# Nanobody edits against a ribonuclease P protein

A lone phenylalanine projects from a helix among the lysines and arginines of this site. The target is the protein component of ribonuclease P from an unclassified Nitrospirota bacterium, and the binder is a 112-residue nanobody. The structures and binding effects described here all come from computational prediction, not measurement.

Target sequence: MTRRSVVSPRSTRSQHLLRNSAAIRLVFKEGRRVSCPLFTLLYRRNALDHTRVGVVVGKKLGGAVWRNRSKRRFRELARLSLPRLAAGLDLLIVPKRESVTEPGQTLRESWQALLARAKLLALGNTQ

Starting nanobody: EVQLVESGGGLVQAGGSLRLSCVASGIDLDEVVVAWYRQPPGNERDWVATINEEQIYYADSVKGRFTVSRDNAKNTLYLQMNSLEPEDTATYYCWDLESDIWGQGTLVTVSS

Modelled complex:
């Protein structure tokens, strides 16, 4: 008699992180650019069924602790926006130093305003 | 006030080498995300390379031929271009992605 295991490990790996060097280079090569006072966004269509987000930082944001905090803040903003984003985007975020001290609400508002301006929100959202 | 000034462009024969410089003021280049872009005559801007604290990224078309480096004492970003081809003919710009400031560019012409 065959025994079955139905337990699948829950994956904690996020398929929504843009980490692959080749994919990042393609965003630099082909991506459109939009900017606001808090960050610059590069973006392109990918060939996947999902959106990926990467963050590129410089030392001007601060030491390693501050740079990692900035990466977490922008990754969280992008993650929370995924249900409203158009599918199949590669997003590359370059934080500006002005974002380091910005309150979270202002950063979220700037993020959402920039997505709307660049027309990156999904069509056909429920009403 | 951030300013970027490129220099070192000129006329060179195919197979030759050239070194471009981008001198910055108002920022420290070793602390920001900086890129080289180029605009071929009559064409759109084309990405060449990006450098930050952790990595240097190169476009496939220049990988192995071009090298980015910095001289922090002179606050200067370099682009060493070897094995130049006529397709490398363009105005070359440096760009500080954090301040969204571009230099005015330096022209490179590669003759066959």
């Amino acid at each position: 008699m065959t025994r079955r295991s139905v337990v699948s490990p829950r994956s904690t790996r996020s398929q929504h992180l843009l980490r692959n060097s080749a994919a990042i280079r393609l965003v630099f090569k082909e991506g459109r650019r939009v900017s606001c006072p808090l960050f610059t966004l590069l973006y392109r269509r990918n060939a996947l069924d999902h959106t990926r987000v990467g963050v590129v930082v410089g030392k001007k944001l601060g030491g390693a602790v501050w740079r990692n905090r900035s990466k977490r803040r922008f990754r969280e903003l992008a993650r929370l926006s995924l249900p409203r984003l158009a599918a199949g985007l590669d997003l590359l975020i370059v934080p500006k130093r002005e974002s380091v001290t910005e309150p979270g609400q202002t950063l979220r508002e700037s993020w959402q305003a920039l997505l709307a301006r660049a027309k990156l929100l999904a069509l056909g959202n429920t009403q | 006030e951030v300013q970027l000034v490129e220099s070192g462009g000129g006329l060179v024969q195919a197979g030759g080498s050239l070194r471009l410089s981008c001198v910055a003021s108002g920022i420290d280049l070793d602390e920001v995300v900086v890129a080289w872009y180029r605009q071929p005559p009559g064409n759109e801007r084309d990405w060449v390379a990006t450098i930050n604290e952790e990595q240097i990224y190169y476009a496939d078309s220049v990988k192995g031929r071009f090298t980015v480096s910095r001289d922090n004492a002179k606050n200067t970003l370099y682009l060493q271009m070897n094995s130049l081809e006529p397709e490398d003919t363009a105005t070359y710009y440096c760009w500080d992605l954090e301040s969204d400031i571009w230099g005015q560019g330096t022209l490179v012409t590669v003759s066959s």

Residues are numbered sequentially along each chain, without an antibody numbering scheme. Each mutant is built on and compared with the reference, the best design up to that point.

At the start, the binder's CDR2 and framework surround that phenylalanine, target Phe28, while framework Asp46 and Asp60 pair with target Lys29 and Arg25. CDR1 follows the target's Lys59–Lys60 segment, and CDR3 lies across the strands bearing target Arg33, Thr40 and Val94.

## Val33Ser and Trp95Thr

This mutant strongly underperforms in silico. In the reference, binder Val33 (CDR1) nestles against target Val56, Val57 and Val94, and binder Trp95 (CDR3) lies against target Arg33. The mutant cannot be placed reliably on the target. Both edits trade nonpolar surface for a small hydroxyl-bearing side chain, so either could be responsible.

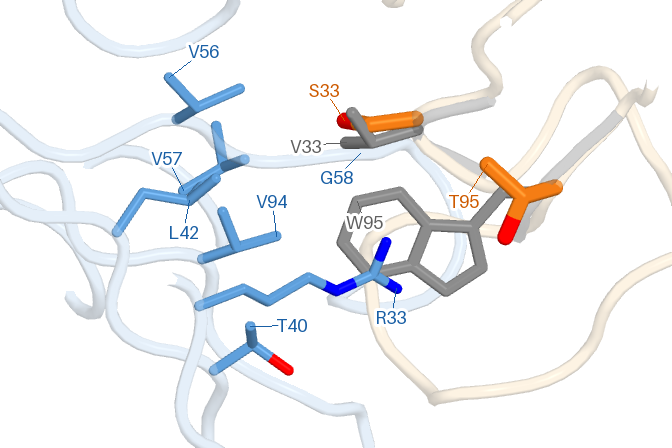
Val33Ser and Trp95Thr near target Arg33, Val56, Val57 and Val94, with old side chains gray, new ones orange and target residues blue. Dashes in these pictures mark polar contacts in a single prediction; a bond that most other predictions lack is treated as absent in the text.

## Glu31Asp and Asp100Asn

Predicted binding is reduced. Binder Glu31 (CDR1) makes backbone hydrogen bonds with target Lys59 and Lys60, of which Asp31 keeps only the Lys59 pairing. In CDR3, Asp100 grazes target Arg33 and Ser35, whereas Asn100 rests against Arg33. Weaker backbone pairing or the loss of a negative charge beside an arginine could explain the decline.

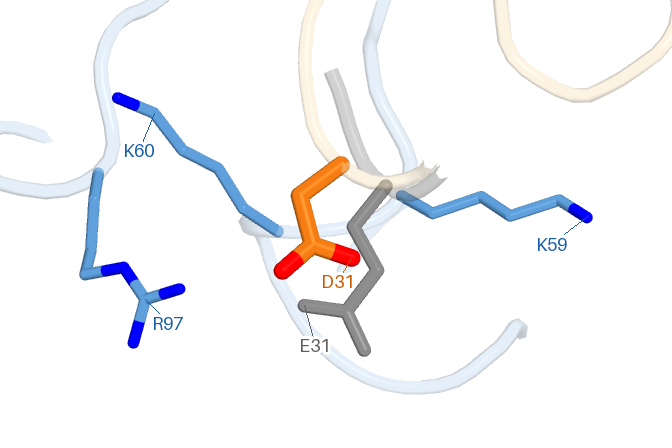
Glu31Asp beside target Lys59 and Lys60.

## Glu31Asp and Thr50Tyr

The calculation disfavors this pair. Binder Asp31 again loses the backbone bond to target Lys60, and Tyr50 (CDR2) touches target Phe28 as the threonine did. Binder Asp100 gains a hydrogen bond to target Ser35, but binder Val33 parts from target Val94 and Asp30 loses its salt bridge to target Lys59. The bulky ring may shift the binder, although its effect is not isolated.

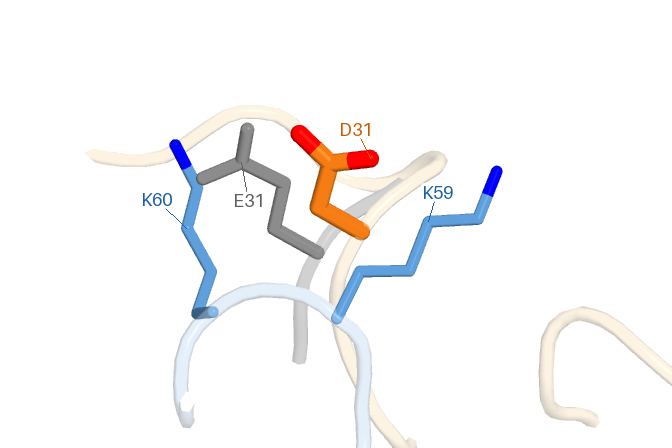
Glu31Asp with target Lys59 and Lys60.

## Val33Thr, Asn52Leu and Glu53Asp

These edits are predicted to be neutral together. Binder Thr33 keeps only Val56 from the target's valine cluster. In CDR2, Leu52 gives up the asparagine's hydrogen bond to the target Val57 backbone but reaches target Phe28, and Asp53 loses the glutamate's contact with target Lys59. New nonpolar contacts may offset the losses, and threonine's branched shape may partly stand in for valine.

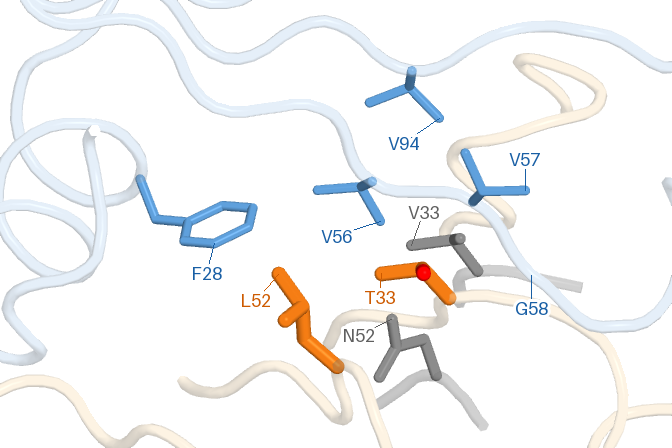
Asn52Leu and Val33Thr among target Phe28, Val56, Val57 and Val94.

## Val33Gly and Leu97Thr

Predicted binding is sharply reduced, and no dependable bound arrangement emerges. In the reference, binder Val33 and Leu97 (CDR3) both cover target Val94, and the Leu97 backbone hydrogen-bonds to target Thr40. Removing one side chain and shortening the other probably leaves this hydrophobic patch poorly filled.

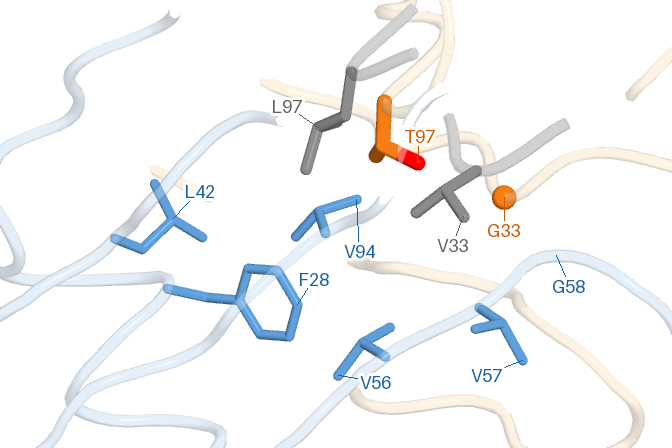
Leu97Thr and Val33Gly near target Leu42, Val56, Val57 and Val94.

## Asp30Thr and Glu31Lys

Predicted binding is essentially unchanged. Binder Asp30 (CDR1) forms a salt bridge with target Lys59, which Thr30 only brushes. Binder Lys31 still lies along target Lys59 and Lys60 and keeps the backbone bond to Lys59. Tolerance of this charge reversal suggests that CDR1 relies little on these acids. It also shows that losing the Lys60 backbone bond need not be costly.

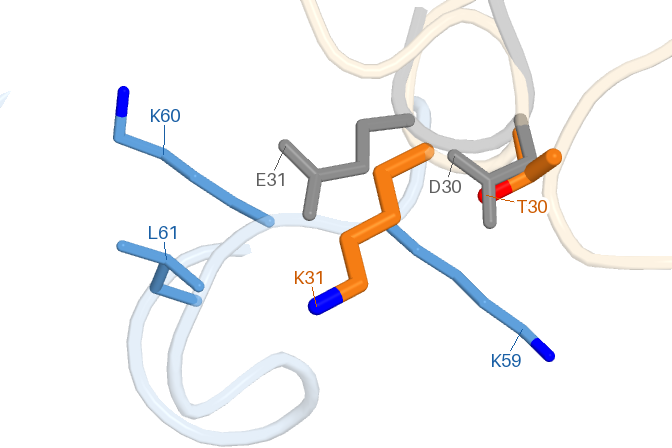
Glu31Lys and Asp30Thr beside target Lys59 and Lys60.

## Val33Ser and Thr50Ala

This combination is predicted to be strongly deleterious. Binder Ser33 retains just a glancing contact with target Val56, while Ala50 still meets target Phe28. Binder Asn52 loses its bond to the target Val57 backbone, and binder Asp30 and Glu53 detach from target Lys59. Every mutant so far with serine or glycine at position 33 fares very poorly, which implicates the valine, though each carries another edit.

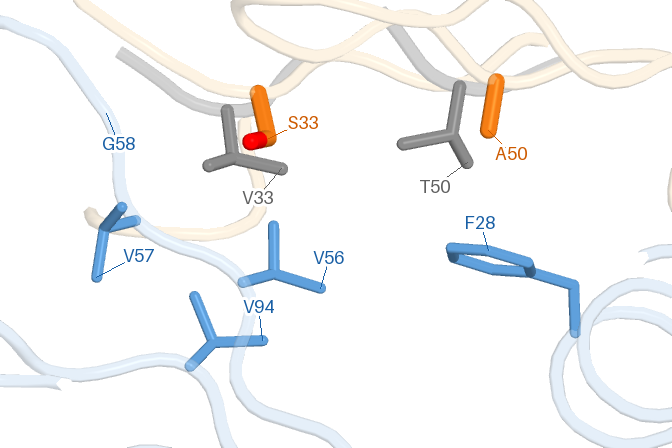
Val33Ser and Thr50Ala facing target Phe28, Val56, Val57 and Val94.

## Asp28Thr and Glu53Tyr

The mutant outperforms the reference in silico. Binder position 28 (CDR1) has no persistent target contact before or after. Binder Glu53 touches only target Lys59, whereas Tyr53 spreads over target Val57, Gly58, Lys59 and Arg67 and hydrogen-bonds to Arg67. A flat ring suits the exposed backbone at a glycine and the long stems of basic side chains, making the tyrosine the likelier source of the gain. Both edits are carried forward, despite the loss of the salt bridge from binder Asp30.

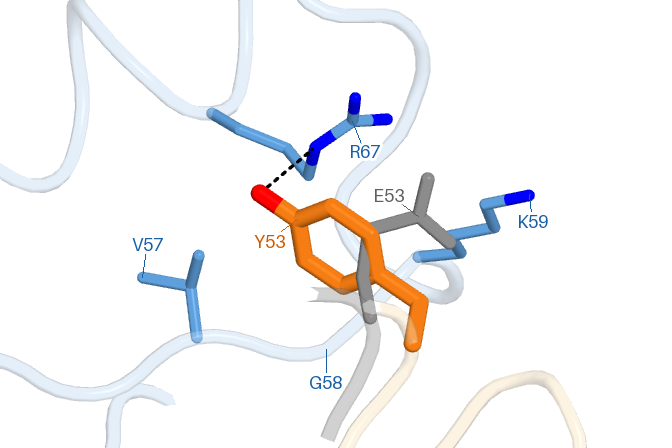
Glu53Tyr against target Val57, Gly58, Lys59 and Arg67.

## Tyr53Asp and Asp100Asn

The calculation strongly disfavors these edits. Binder Asp53 forms a salt bridge with target Arg67 and a backbone bond with target Val57, but leaves target Gly58 uncovered. Binder Asn100 rests on target Arg33, where the aspartate only skimmed target Ser35. The new ion pair apparently cannot replace the ring, although the contacts do not explain so large a drop.

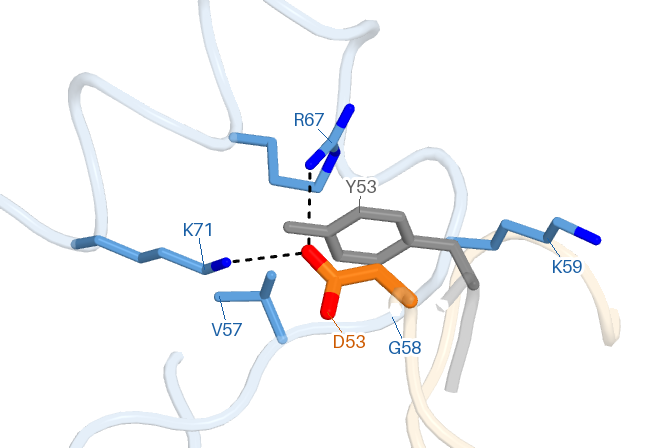
Tyr53Asp near target Val57, Gly58, Lys59 and Arg67, with the old binder superimposed on the new pose.

## Glu31Leu and Tyr53Asp

Here predicted binding is reduced. Binder Leu31 preserves the glutamate's contacts with target Lys59 and Lys60, including the backbone bonds. Binder Asp53 reaches the same target residues as the tyrosine and pairs with Arg67, and binder Asp30 regains its salt bridge. The contacts give no evident reason for the decline, though aspartate would bury less surface than a ring.

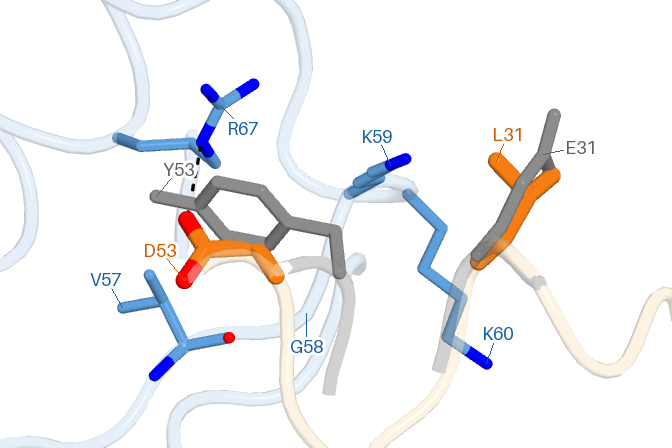
Tyr53Asp and Glu31Leu along target Val57 to Lys60 and Arg67.

## Tyr53Leu, Tyr57Phe and Leu97Glu

The triple mutant underperforms by a wide margin in silico, and its placement on the target is uncertain. It removes the binder's ring beside target Arg67, strips the hydroxyl from binder Tyr57 (CDR2) at target Ile24, Arg25 and Phe28, and puts a charge where binder Leu97 met target Val94. A carboxylate against a nonpolar patch is a plausible cause, but the edits cannot be separated.

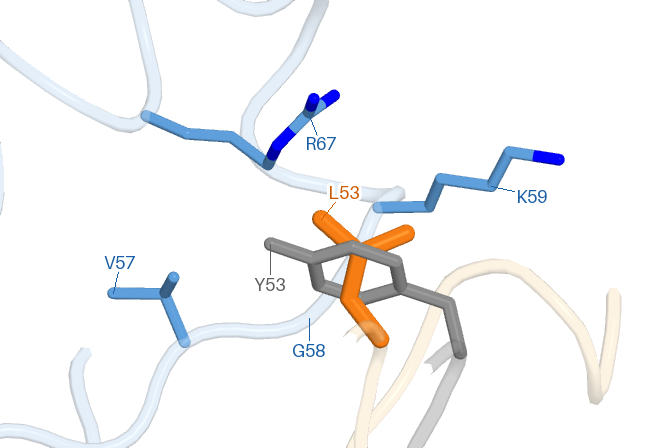
Tyr53Leu near target Val57, Gly58, Lys59 and Arg67.

## Glu31Asp, Tyr57Trp and Tyr58Phe

Predicted binding is improved. Binder Trp57 keeps the tyrosine's contacts with target Ile24, Arg25 and Phe28 and extends to target Val56. Binder position 58 (CDR2) remains marginal to target Arg25. Binder Asp31 now keeps its backbone bonds to both target Lys59 and Lys60, and the Asp30 salt bridge returns. Since Glu31Asp also appears in disfavored mutants, the indole's reach from helix to strand is the more plausible explanation. All three edits enter the reference.

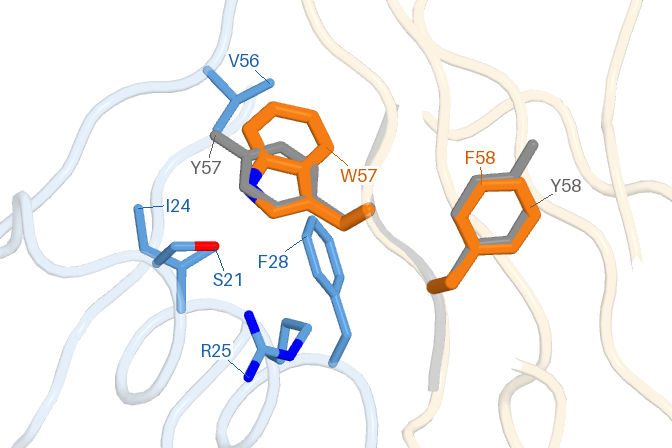
Tyr57Trp and Tyr58Phe near target Ile24, Arg25, Phe28 and Val56.

## Tyr53Asp and Glu98Asp

These edits are predicted to be deleterious. Of the tyrosine's partners, binder Asp53 retains only target Lys59. In CDR3, Glu98 hydrogen-bonds to the target Gly58 backbone, whereas the shorter Asp98 forms a salt bridge with target Lys60. Both edits withdraw from the target's Val57–Gly58 loop, and the added ion pair does not appear to compensate.

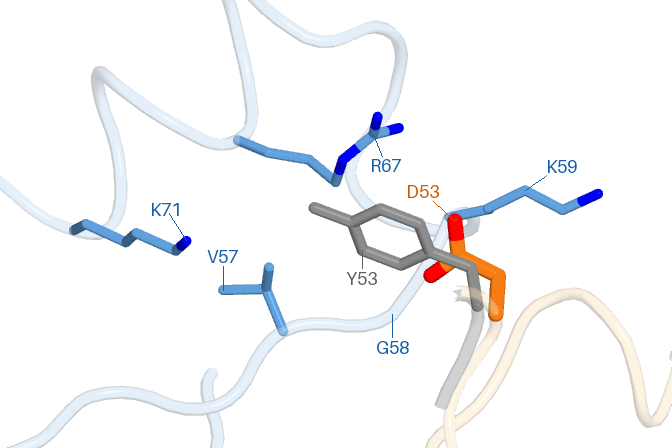
Tyr53Asp beside target Val57, Gly58, Lys59 and Arg67.

## Tyr53Asp and Asp100Asn on the Trp57 reference

On this background the pair is disfavored by the calculation. Binder Asp53 contacts only target Lys59. Binder Asp100 forms a salt bridge with target Arg33 in this reference, and Asn100 exchanges it for a contact with target Ser35. Tyr53Asp accompanies a decline with every partner edit tried, which points to the missing ring as a shared cause.

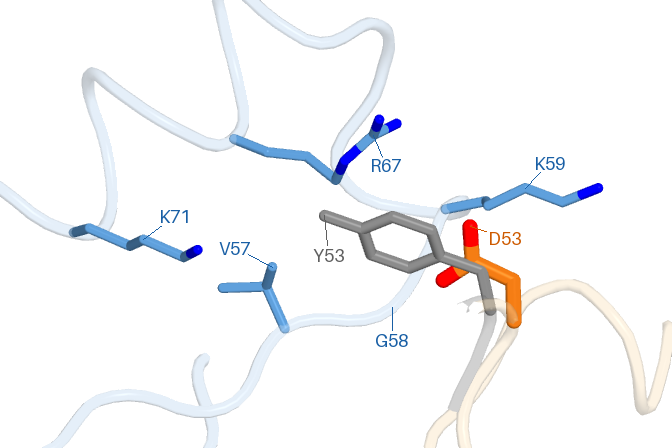
Tyr53Asp with target Val57, Gly58, Lys59, Arg67 and Lys71.

## Val32Ser and Trp95Tyr

This pair is predicted to be beneficial. Binder Val32 (CDR1) merely touches target Lys60, whereas Ser32 hydrogen-bonds to it, and binder Asp96 gains a salt bridge to the same lysine. Binder Tyr95 stays against target Arg33, now joined by framework Trp102. The binder loses the Asp30 salt bridge and the bond from Tyr37 to the target Phe28 backbone. A more polar setting for the lysine and a closer fit around the arginine may both contribute. Both edits are retained.

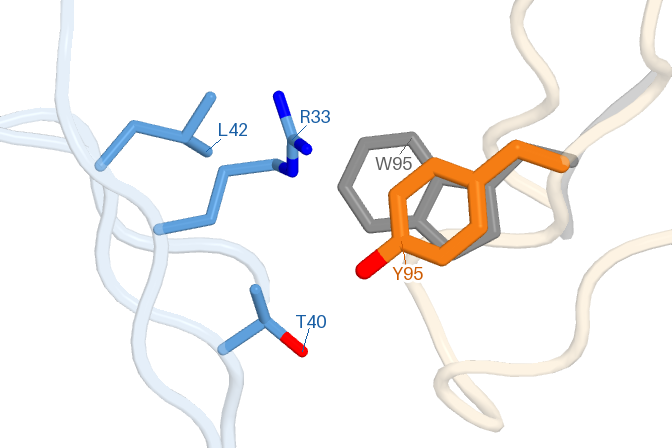
Trp95Tyr near target Arg33, Thr40 and Leu42.

## Tyr95Phe and Asp100Glu

The mutant performs on a par with the reference in silico. Binder Phe95 maintains the contact with target Arg33, suggesting that the hydroxyl is dispensable. Binder Asp100 only touches target Ser35, while the longer Glu100 hydrogen-bonds to it and forms salt bridges with target Arg33 and Lys96. However, binder Trp102 leaves target Arg33, and binder Glu98 exchanges its bond to target Gly58 for a salt bridge with Lys60. These losses, or competition from water, may cancel the gains.

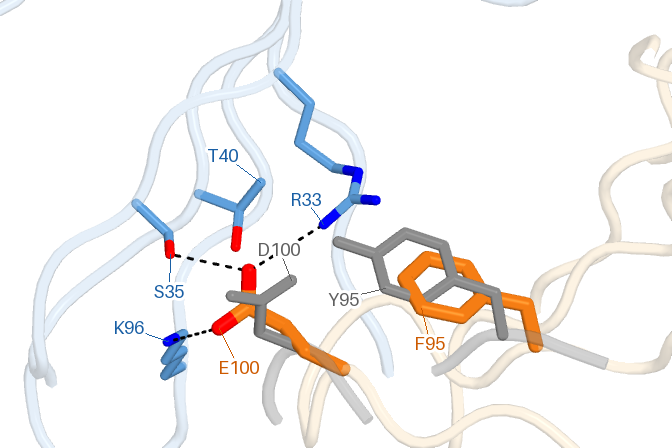
Asp100Glu and Tyr95Phe near target Arg33, Ser35 and Lys96.

## Asn52Glu and Ser99Thr

Predicted binding is greatly reduced. Binder Asn52 hydrogen-bonds to the target Val57 backbone, whereas Glu52 only skims Val56 and Val57, and neighboring binder Tyr53 also loses Val57. In CDR3, Ser99 is in slight contact with target Lys96, and Thr99 has no lasting partner. Because leucine at position 52 was tolerated in an earlier combination, a charge beside the valines is a likelier cause than the lost hydrogen bond alone.

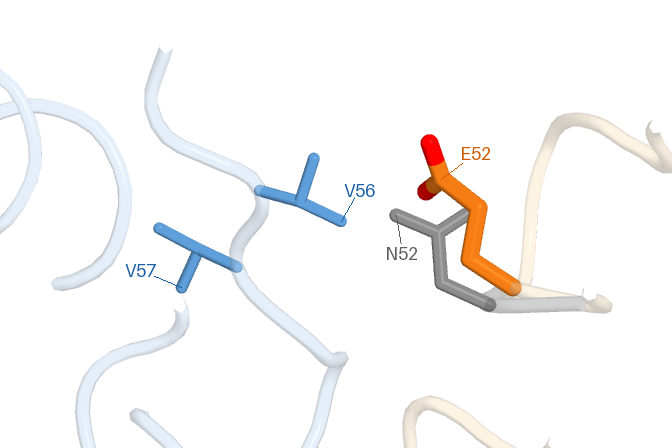
Asn52Glu beside target Val56 and Val57.

## Asp31Gly and Tyr53Phe

The calculation is indifferent to these edits. Binder Gly31 loses the aspartate's packing against target Lys59 and Lys60 but keeps the backbone bond to Lys59. Binder Phe53 covers target Val57, Gly58, Lys59 and Arg67 without the tyrosine's hydrogen bond. This suggests that the ring matters more than its hydroxyl, and that position 31 works mainly through its backbone.

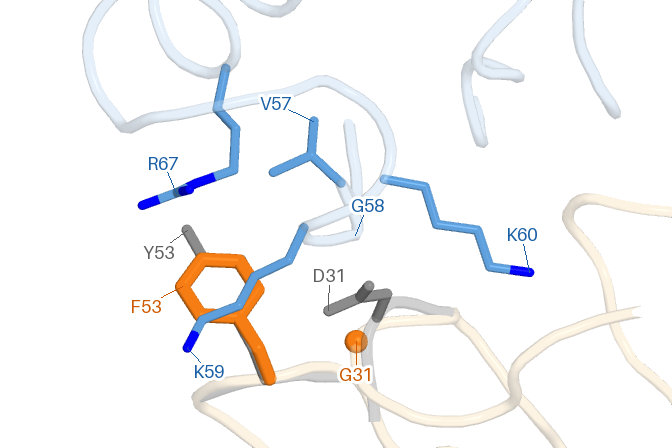
Tyr53Phe and Asp31Gly along target Val57 to Lys60 and Arg67.

## Final design

The best design carries Asp28Thr, Glu31Asp, Val32Ser, Glu53Tyr, Tyr57Trp, Tyr58Phe and Trp95Tyr. It far outperforms the starting nanobody in silico, and its interface is predicted with confidence.

Final sequence: EVQLVESGGGLVQAGGSLRLSCVASGITLDDSVVAWYRQPPGNERDWVATINYEQIWFADSVKGRFTVSRDNAKNTLYLQMNSLEPEDTATYYCYDLESDIWGQGTLVTVSS

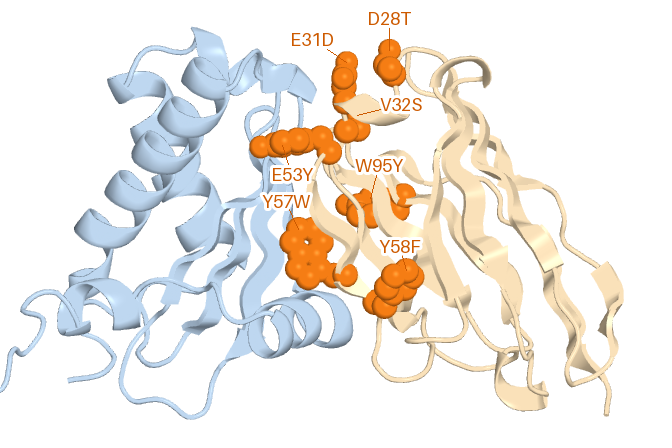
The final complex, with the target pale blue, the binder pale orange and side chains that differ from the start shown as orange spheres.

## What the predictions favor

Although the site is basic, the predictions chiefly favor nonpolar and aromatic coverage, with the caveat that every mutant combines edits. Binder Val33 and Leu97 suit the patch formed by target Leu42, Val56, Val57 and Val94. Binder position 53 favors tyrosine or phenylalanine over the target's Val57–Lys59 loop and Arg67. Tryptophan at binder position 57, alongside framework Trp47, suits the surface around target Phe28, and an aromatic ring at binder position 95 suits target Arg33.

Polar contacts frame this core. The best design pairs its position 31 backbone with target Lys59 and Lys60, its Asn52 with the target Val57 backbone, and its Ser32 and Asp96 with target Lys60. Framework Asp46 and Asp60 keep their salt bridges to the target helix but are never varied.

The predictions argue against serine or glycine at binder position 33, glutamate at 52, polar or charged replacements for Leu97, and aspartate in place of the ring at 53. Asp100Asn appears only in disfavored mutants, yet extra salt bridges at the rim bring no evident gain. Acidic residues appear best placed around the hydrophobic contacts, without displacing them.